# Antibody Fv design against a Comamonadaceae Cro/Cl family transcriptional regulator

Target, a Cro/Cl family transcriptional regulator from Comamonadaceae: MNTAELITFFRTQAVAARALGCAQSTIAEWVAGGAIPDCRQYQVQLATQGVLKADKPALRCLSLYATPLFSRQED

Starting Fv, numbered sequentially along each chain: VH: EVQLLESGPGLVKPSQTLSLTCTVSGGSIKSGHDAYSWIRQHPGKGLEWIGYIYAKGRAAYNPSLKSRVAMSVDTSKNQFSLTLSSVTAADTAVYYCARDDSGPDPDTIWGQGTLVTVSS VL: DIQMTQSPSSLSASVGDRVTIACRASQSIIFMDNWYQQKPGKAPKLLIYAADFLQSGVPSRFSGSGSGTDFTLTISSVRPEDFATYFCQQNGTRPSTFGQGTKVDIK

Modelled complex:
Amino acid sequence: MNTAELITFFRTQAVAARALGCAQSTIAEWVAGGAIPDCRQYQVQLATQGVLKADKPALRCLSLYATPLFSRQED
Amino acid sequence: EVQLLESGPGLVKPSQTLSLTCTVSGGSIKSGHDAYSWIRQHPGKGLEWIGYIYAKGRAAYNPSLKSRVAMSVDTSKNQFSLTLSSVTAADTAVYYCARDDSGPDPDTIWGQGTLVTVSS
Amino acid sequence: DIQMTQSPSSLSASVGDRVTIACRASQSIIFMDNWYQQKPGKAPKLLIYAADFLQSGVPSRFSGSGSGTDFTLTISSVRPEDFATYFCQQNGTRPSTFGQGTKVDIK
């Protein structure tokens, strides 16, 4: 998904931040850069129950240098 | 000041194609993050989302209507359009166009609505 | 499709009353519940999005709550301009679907 689709689904950066368990400033950086990080693509897919789909394979996010592919927030 | 206005026939016969146009004034249809939507309101059944389209032509439709619906954008005329084929009395509704403005302080702008009656 | 069921279908209130309208989704919509106000002959107006976010320009007497399947719109102190029909909408899955509406009449 791209940043347009993210904001269309969540309406605001604040709602997206709540869904992903991150700071709103993190979402603002993605919107300003016009891209969602590859590993965050799958987090968005999970948070939207599959309505938004990741653009790229998750395998790159299994490296020691990447955040976990899937992060479930309990709140 | 952005405004949206629906236009098209108010009466359509069964089995014909319904065509509606939404004209955007006070702003332009731009490539980017804004979504352009059609929503209808049935007498006694309430509101139903039909679909949305981006300026570049990517669209998403209600699956219950997908076989009969098409949407398009004409950026040169600053318009977006809806067609619904093979109409029945069940398609009688007030049809609204809307724009979801993206940004740090988003707003949703609705047209005034247009009644379309499907009757012999 | 997700069914959105509102209760009550209508209610009467006096100015100053607290009004609560409920909406239940047939399956989880996370927190992607919106609330609209509609007056006769007018387009719907968004009040609340994502369960509890207040739309810009909407009076603070309107509030929302809920998650999962159960959602609530509250008007803390009803004013004469608040009598209208209110709709919930889910935007957590496609297609987006609406509740049948709740008519609020002022006594």

All structures and binding outcomes here are computed predictions, and none has been measured.

## 1. Light-chain G92F

Light-chain Gly92, in CDR-L3, grazes target Phe9, Thr48, Gln49 and Val51. With G92F, interaction with the target is predicted to be disfavoured relative to the parent, here the starting design. No reliable pose emerges. A ring could plausibly suit these partly hydrophobic neighbours, so the contacts do not explain the loss.

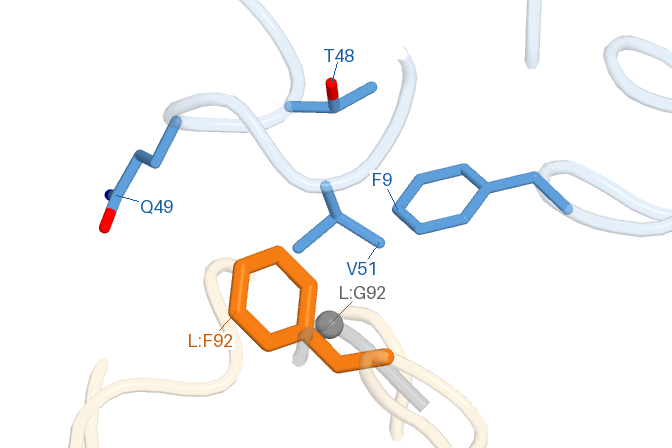
Light-chain G92F beside target Phe9, Thr48, Gln49 and Val51, with the old side chain gray, the new one orange and target residues blue. These views use one predicted model apiece and draw its polar contacts as dashes; only those that persist from model to model count as bonds in the text.

## 2. Light-chain A50E

Light-chain Ala50, in CDR-L2, rests against target Val15. In the A50E variant, modelled binding is weaker than in the parent, and the complex cannot be placed with confidence. Glutamate probably forces bulk and charge onto a nonpolar helix surface that suits a methyl group.

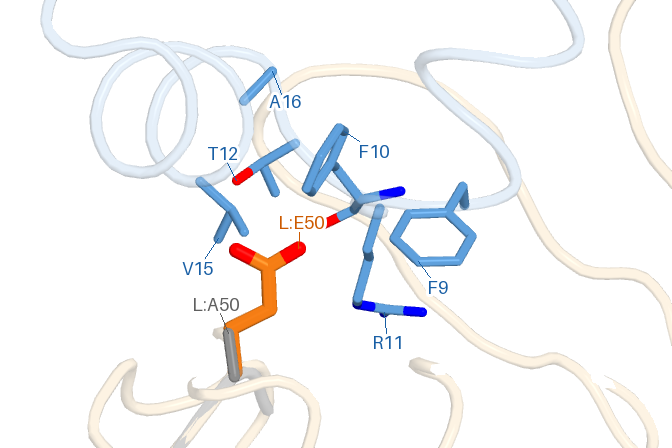
Light-chain A50E laid onto the parent's pose, near target Phe9, Phe10, Arg11, Thr12, Val15 and Ala16.

## 3. Light-chain G92D

This mutation puts an acid at light-chain Gly92, which lightly brushes target Phe9, Thr48, Gln49 and Val51. The candidate is expected to bind less avidly than the parent. Its pose is uncertain, but these neighbours offer no positive charge to repay the cost of desolvating a carboxylate.

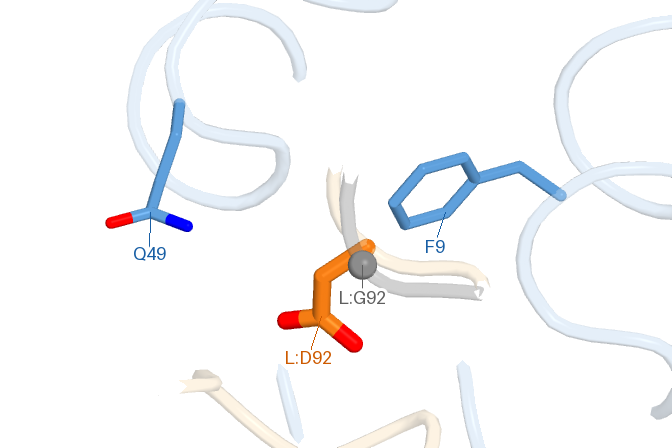
Light-chain G92D laid onto the parent's pose, near target Phe9 and Gln49.

## 4. Light-chain Q55E

Light-chain Gln55, in CDR-L2, hydrogen-bonds to target Arg11. The predicted affinity of Q55E comes out ahead, and it becomes the parent.

The hydrogen bond turns into a salt bridge, which likely explains the gain: glutamate keeps glutamine's reach and adds a complementary charge. Elsewhere, heavy-chain Ser102 picks up target Ile7 and light-chain Ile30 picks up Thr48, while heavy-chain His33 and Tyr52 lose their packing on Thr3 and Thr8, respectively.

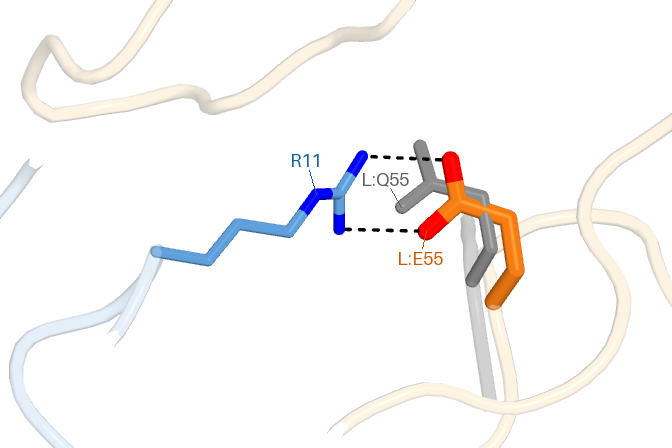
Light-chain Q55E with target Arg11.

## 5. Heavy-chain H33V + light-chain F31W + M32Y

Heavy-chain His33, in CDR-H1, packs against target Ala4 and makes a backbone hydrogen bond to Thr8. In CDR-L1, light-chain Phe31 covers target Val15, Arg18 and Ala19, and Met32 meets Phe9 and Phe10.

These swaps are predicted to leave a weaker binder, with no dependable pose. Enlarging adjacent side chains may crowd the target helices, though losing the histidine could matter as much.

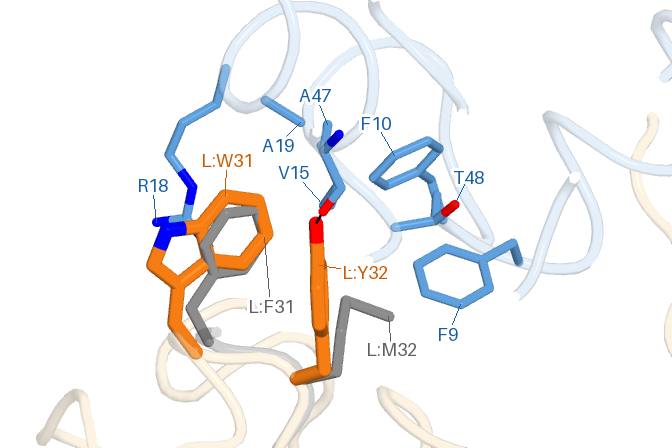
Light-chain F31W + M32Y among target Phe9, Phe10, Val15, Arg18, Ala19, Ala47 and Thr48.

## 6. Heavy-chain T108A + light-chain I29L + F53P

Heavy-chain Thr108, in CDR-H3, hydrogen-bonds to target Arg11. Light-chain Ile29, in CDR-L1, skims Gln49, and Phe53, in CDR-L2, lies across Ala14, Val15 and Arg18.

The combination seems to diminish computed affinity, and the pose is unresolved. Alanine removes a hydrogen-bonding hydroxyl, while proline removes an aromatic face and constrains the loop. Either could hurt, but no mutation is isolated.

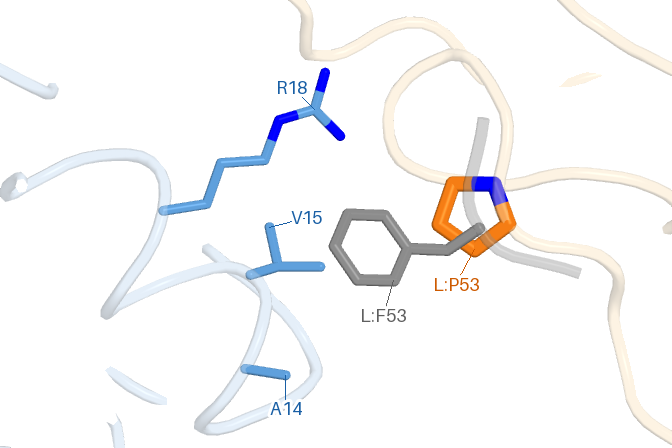
Light-chain F53P near target Ala14, Val15 and Arg18.

## 7. Light-chain S96F

Light-chain Ser96, in CDR-L3, has no lasting contact with the target. Under S96F, the interaction is predicted to be disfavoured, so the Q55E parent stays. No trustworthy pose results, and the contacts offer no explanation.

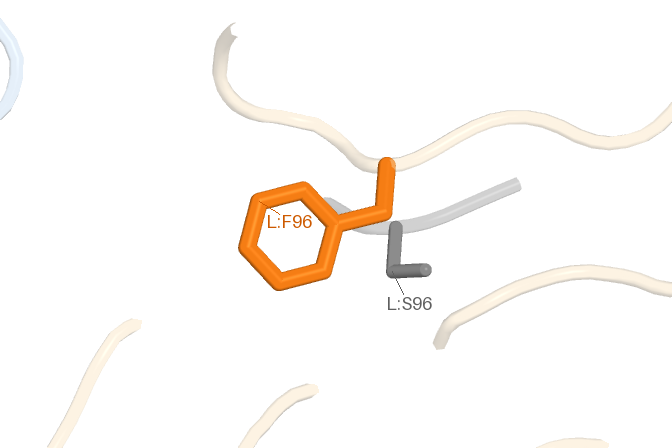
Light-chain S96F, with no target residue close enough to draw.

## 8. Heavy-chain D100Y + D101S + light-chain M32L

Heavy-chain Asp100 and Asp101, in CDR-H3, do not consistently reach the target, while light-chain Met32 sits against target Phe9 and Phe10. In this variant, modelled binding is stronger than in the parent, and all three mutations carry forward.

Heavy-chain Tyr100 now packs against target Arg11, and Ser101 and Asp107 form backbone hydrogen bonds to it. Light-chain Leu32 preserves the methionine's contacts, although Ile30 lets go of target Thr48 and Gln49. Closer enclosure of Arg11 is a plausible cause, but the credit belongs to the set. Acids near an arginine are evidently not always needed.

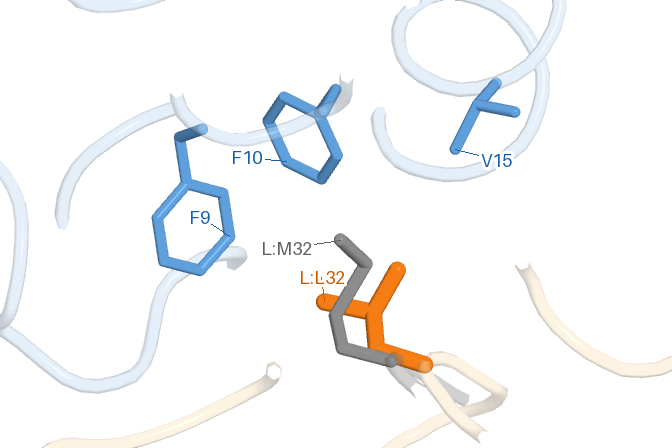
Light-chain M32L with target Phe9, Phe10 and Val15.

## 9. Heavy-chain A55S + light-chain G92F

Heavy-chain Ala55, in CDR-H2, makes no steady contact, and light-chain Gly92 still only grazes target Phe9, Thr48, Gln49 and Val51. This candidate should bind more avidly than the parent, by prediction, and replaces it.

Light-chain Phe92 packs against all of those residues, while Ser28 loses a backbone hydrogen bond to target Gln49. Heavy-chain Ser55 stays clear of the target. The ring appears to fill useful space, yet G92F alone lost in candidate 1. The difference may lie in the mutations accepted since then or in A55S.

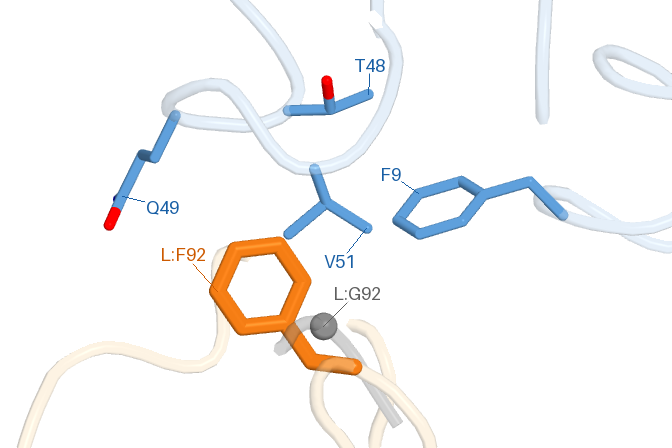
Light-chain G92F with target Phe9, Thr48, Gln49 and Val51.

## 10. Heavy-chain A60N + G103N

Heavy-chain Ala60, in CDR-H2, has no regular target contact. Gly103, in CDR-H3, shares a backbone-to-backbone hydrogen bond with target Arg11. Set against the parent, the pair's predicted affinity comes out behind.

Neither asparagine engages the target, and the pose shifts. Heavy-chain Ser101 and Ser102 lose their contacts with Arg11, and His33 leaves Ala4. In exchange, heavy-chain Arg58 forms a salt bridge with target Glu5, while Tyr100 packs against Thr8 and hydrogen-bonds to the Arg11 backbone. These gains apparently cannot replace the original grip.

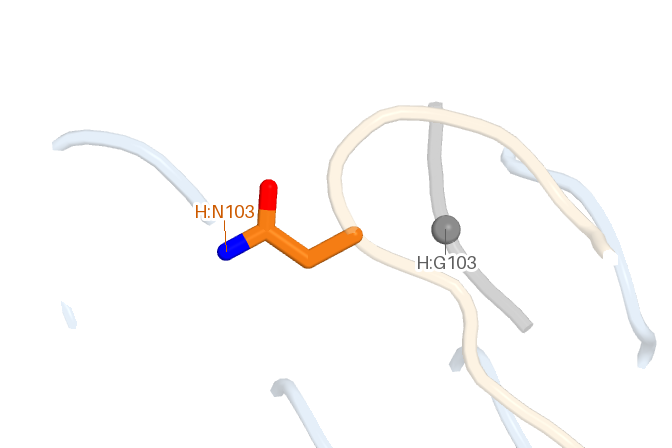
Heavy-chain G103N, with the parent laid onto the new pose and no target residue close enough to draw.

## 11. Light-chain I30R

Light-chain Ile30, in CDR-L1, leans on target Phe70 in this comparison. Swapping in I30R is expected to leave a much weaker binder.

The arginine hydrogen-bonds to the backbone of target Ala19, and the pose moves. Heavy-chain Tyr54 and Arg58 gain contacts with Glu5, but His33 loses Ala4, and Ser101 and Ser102 lose their Arg11 contacts. A long, charged side chain here seems to unsettle distant parts of the interface.

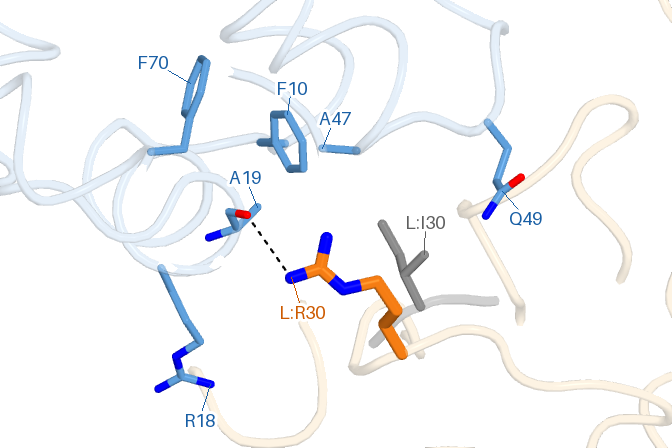
Light-chain I30R near target Phe10, Arg18, Ala19, Ala47, Gln49 and Phe70.

## 12. Heavy-chain Y100E + light-chain L32Y

Heavy-chain Tyr100 lies against target Arg11, and light-chain Leu32 against Phe9. Together, the mutations seem to diminish predicted affinity sharply, leaving no credible pose.

Glutamate gives up the ring that packed against the arginine. Tyrosine at light-chain 32 also appeared in candidate 5 and may be too bulky, but it is never tested alone.

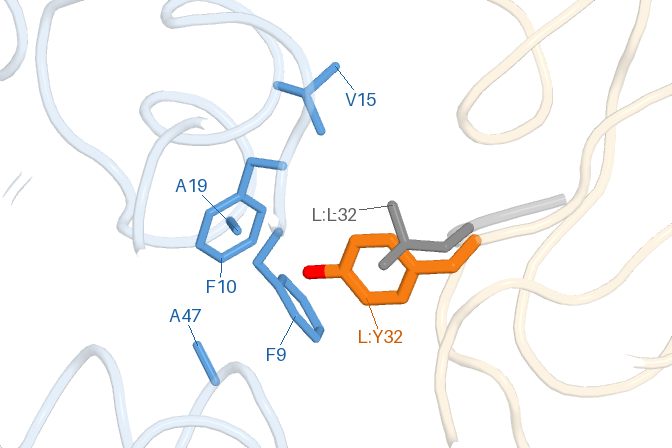
Light-chain L32Y near target Phe9, Phe10, Val15, Ala19 and Ala47.

## 13. Heavy-chain G103N

Heavy-chain Gly103, whose backbone bonds to that of target Arg11, now changes by itself. Under G103N, the interaction is predicted to be strongly disfavoured.

Asn103 makes no stable contact, and heavy-chain Ser101, Ser102 and Asp107 also lose their links to Arg11. Heavy-chain Arg58 and Tyr100 gain the same contacts as in candidate 10, again without rescuing the design. Glycine probably permits a tight loop shape that asparagine disturbs.

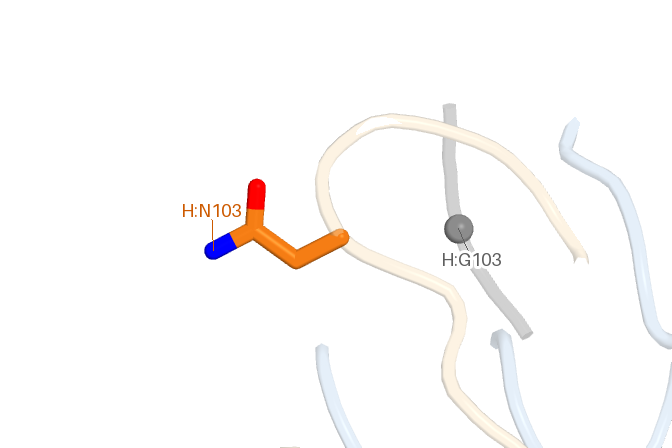
Heavy-chain G103N, shown with the parent laid onto the new pose and no target residue near enough to draw.

## 14. Heavy-chain S102H + light-chain F53Y

Heavy-chain Ser102, in CDR-H3, nestles against target Ile7 and Arg11, while light-chain Phe53 covers Ala14, Val15 and Arg18. In this variant, computed binding is far weaker than in the parent.

Heavy-chain His102 keeps Ile7 and adds packing and a hydrogen bond with Thr8, but leaves Arg11. Light-chain Tyr53 retains Val15 and Arg18 but loses Ala14. Either larger side chain could be responsible.

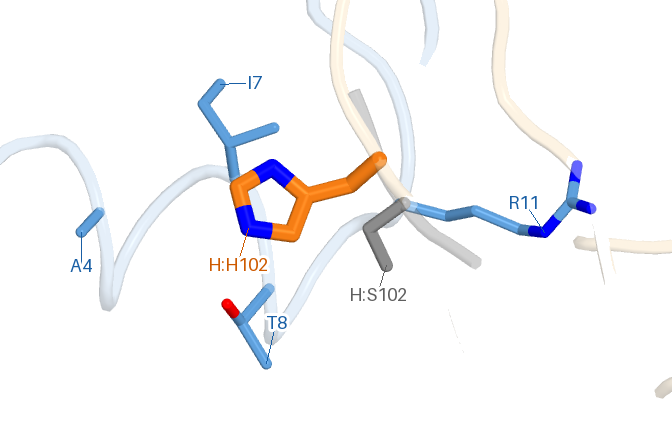
Heavy-chain S102H with target Ala4, Ile7, Thr8 and Arg11.

## 15. Light-chain S96F

Light-chain Ser96 still makes no persistent target contact, but the parent has gained the mutations of candidates 8 and 9 since S96F was last tried. The candidate is predicted to bind more avidly than the parent and takes its place.

Phe96 does not engage the target either, so contacts cannot account for the gain. It may support neighbouring loops from within the Fv, in a way that depends on the intervening mutations.

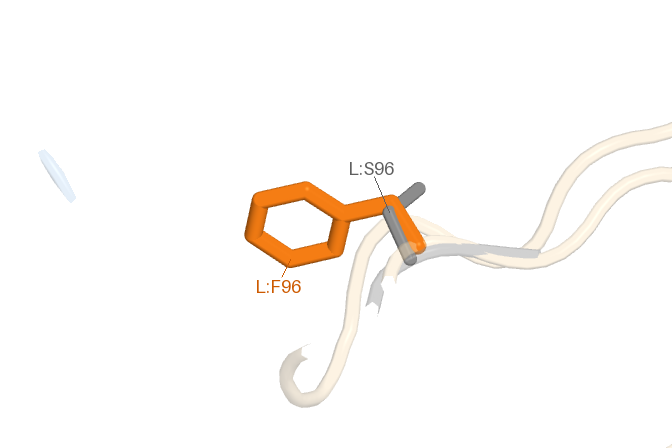
Light-chain S96F, with no target residue within drawing range.

## 16. Light-chain I30R

In the current parent, light-chain Ile30 packs against target Gln49. The modelled affinity of I30R comes out behind.

Arginine again bonds to the target Ala19 backbone, and heavy-chain Ser102 gains a bond to the Thr8 backbone. However, light-chain Ser28 loses its hydrogen bond to Gln49, and Phe92 comes away from Phe9 and Val51. The new polar contacts probably do not repay that disruption.

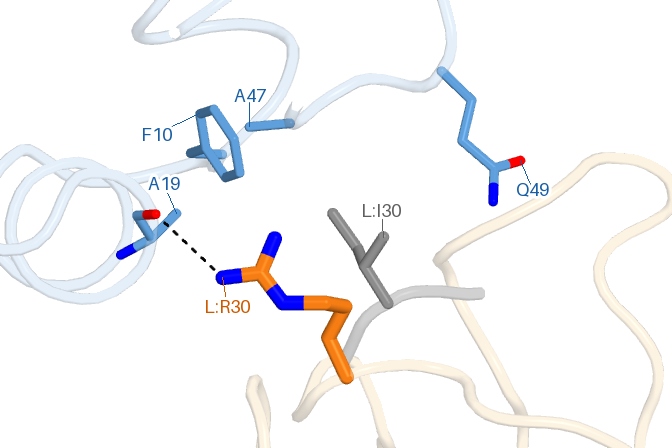
Light-chain I30R near target Phe10, Ala19, Ala47 and Gln49.

## 17. Light-chain I30R + N91Y

Light-chain Ile30 rests on target Gln49, and Asn91, in CDR-L3, has no consistent target contact. Swapping in both mutations is predicted to leave a far weaker binder, so the parent stands.

Light-chain Arg30 merely brushes target Ala19 and Ala47, and Tyr91 finds no partner. Light-chain Ala50 gains a backbone hydrogen bond to Arg18, but Ser28 loses Gln49, Leu32 loses Phe9, and heavy-chain Tyr100 loses Arg11. Since I30R also loses alone, it is a likely contributor, and N91Y may add to the damage.

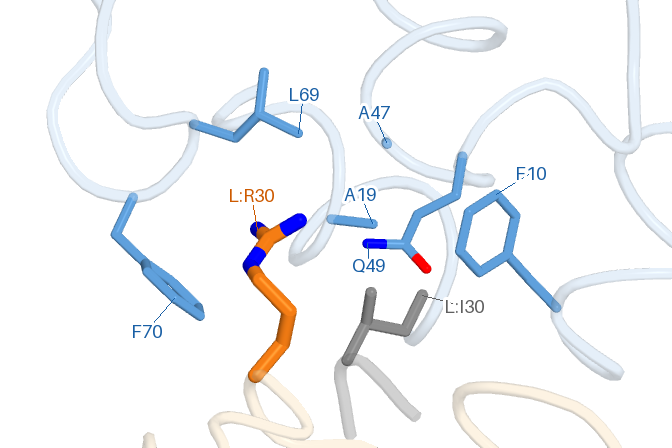
Light-chain I30R near target Phe10, Ala19, Ala47, Gln49, Leu69 and Phe70.

## The final design and what the target wants

Candidate 15 is the best overall, carrying heavy-chain A55S + D100Y + D101S and light-chain M32L + Q55E + G92F + S96F. It is predicted to bind far better than the starting design, with moderate confidence in the modelled interface.

Final sequence: VH: EVQLLESGPGLVKPSQTLSLTCTVSGGSIKSGHDAYSWIRQHPGKGLEWIGYIYSKGRAAYNPSLKSRVAMSVDTSKNQFSLTLSSVTAADTAVYYCARYSSGPDPDTIWGQGTLVTVSS VL: DIQMTQSPSSLSASVGDRVTIACRASQSIIFLDNWYQQKPGKAPKLLIYAADFLESGVPSRFSGSGSGTDFTLTISSVRPEDFATYFCQQNFTRPFTFGQGTKVDIK

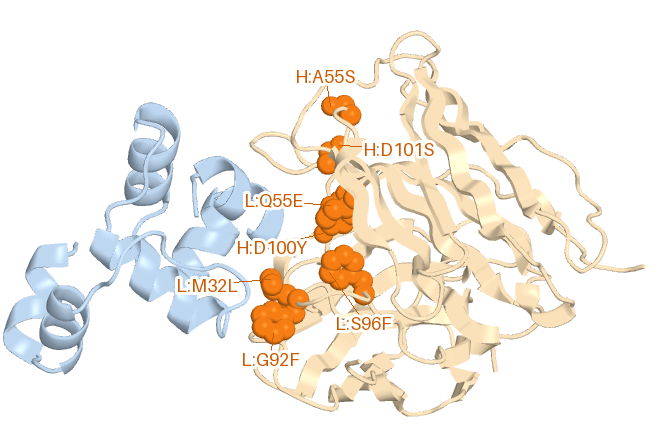
The final complex, with the target pale blue, the binder pale orange and side chains that differ from the start as orange spheres.

Above all, the predictions favor enclosing target Arg11. Light-chain Glu55 supplies the countercharge, and light-chain Tyr49 and heavy-chain Tyr100 supply aromatic packing. Heavy-chain Ser101, Gly103, Asp107 and Thr108 add hydrogen bonds, with Ser102 and Pro106 packed alongside. Glu55 and Gly103 have the clearest support, each having been tested by a single mutation.

Around target Ala14, Val15, Arg18 and Ala19, the favored designs keep light-chain Phe31 and Phe53, a small Ala50, and Asp52 to pair with Arg18. Target Phe9 and the Thr48, Gln49 and Val51 patch suit hydrophobic side chains at light-chain 30, 32 and 92, with Ser28 bonding to Gln49. Heavy-chain His33 and Tyr54 cover target Ala4 and Thr8.

The predictions disfavor acids at light-chain 50 and 92, arginine at light-chain 30, asparagine at heavy-chain 103 and, less certainly, tyrosine at light-chain 32. They also argue against trading the hold on Arg11 for contacts with target Glu5 or Thr8. Phenylalanines at light-chain 92 and 96 are favored only alongside other mutations, so a loss on one parent need not rule a mutation out on another.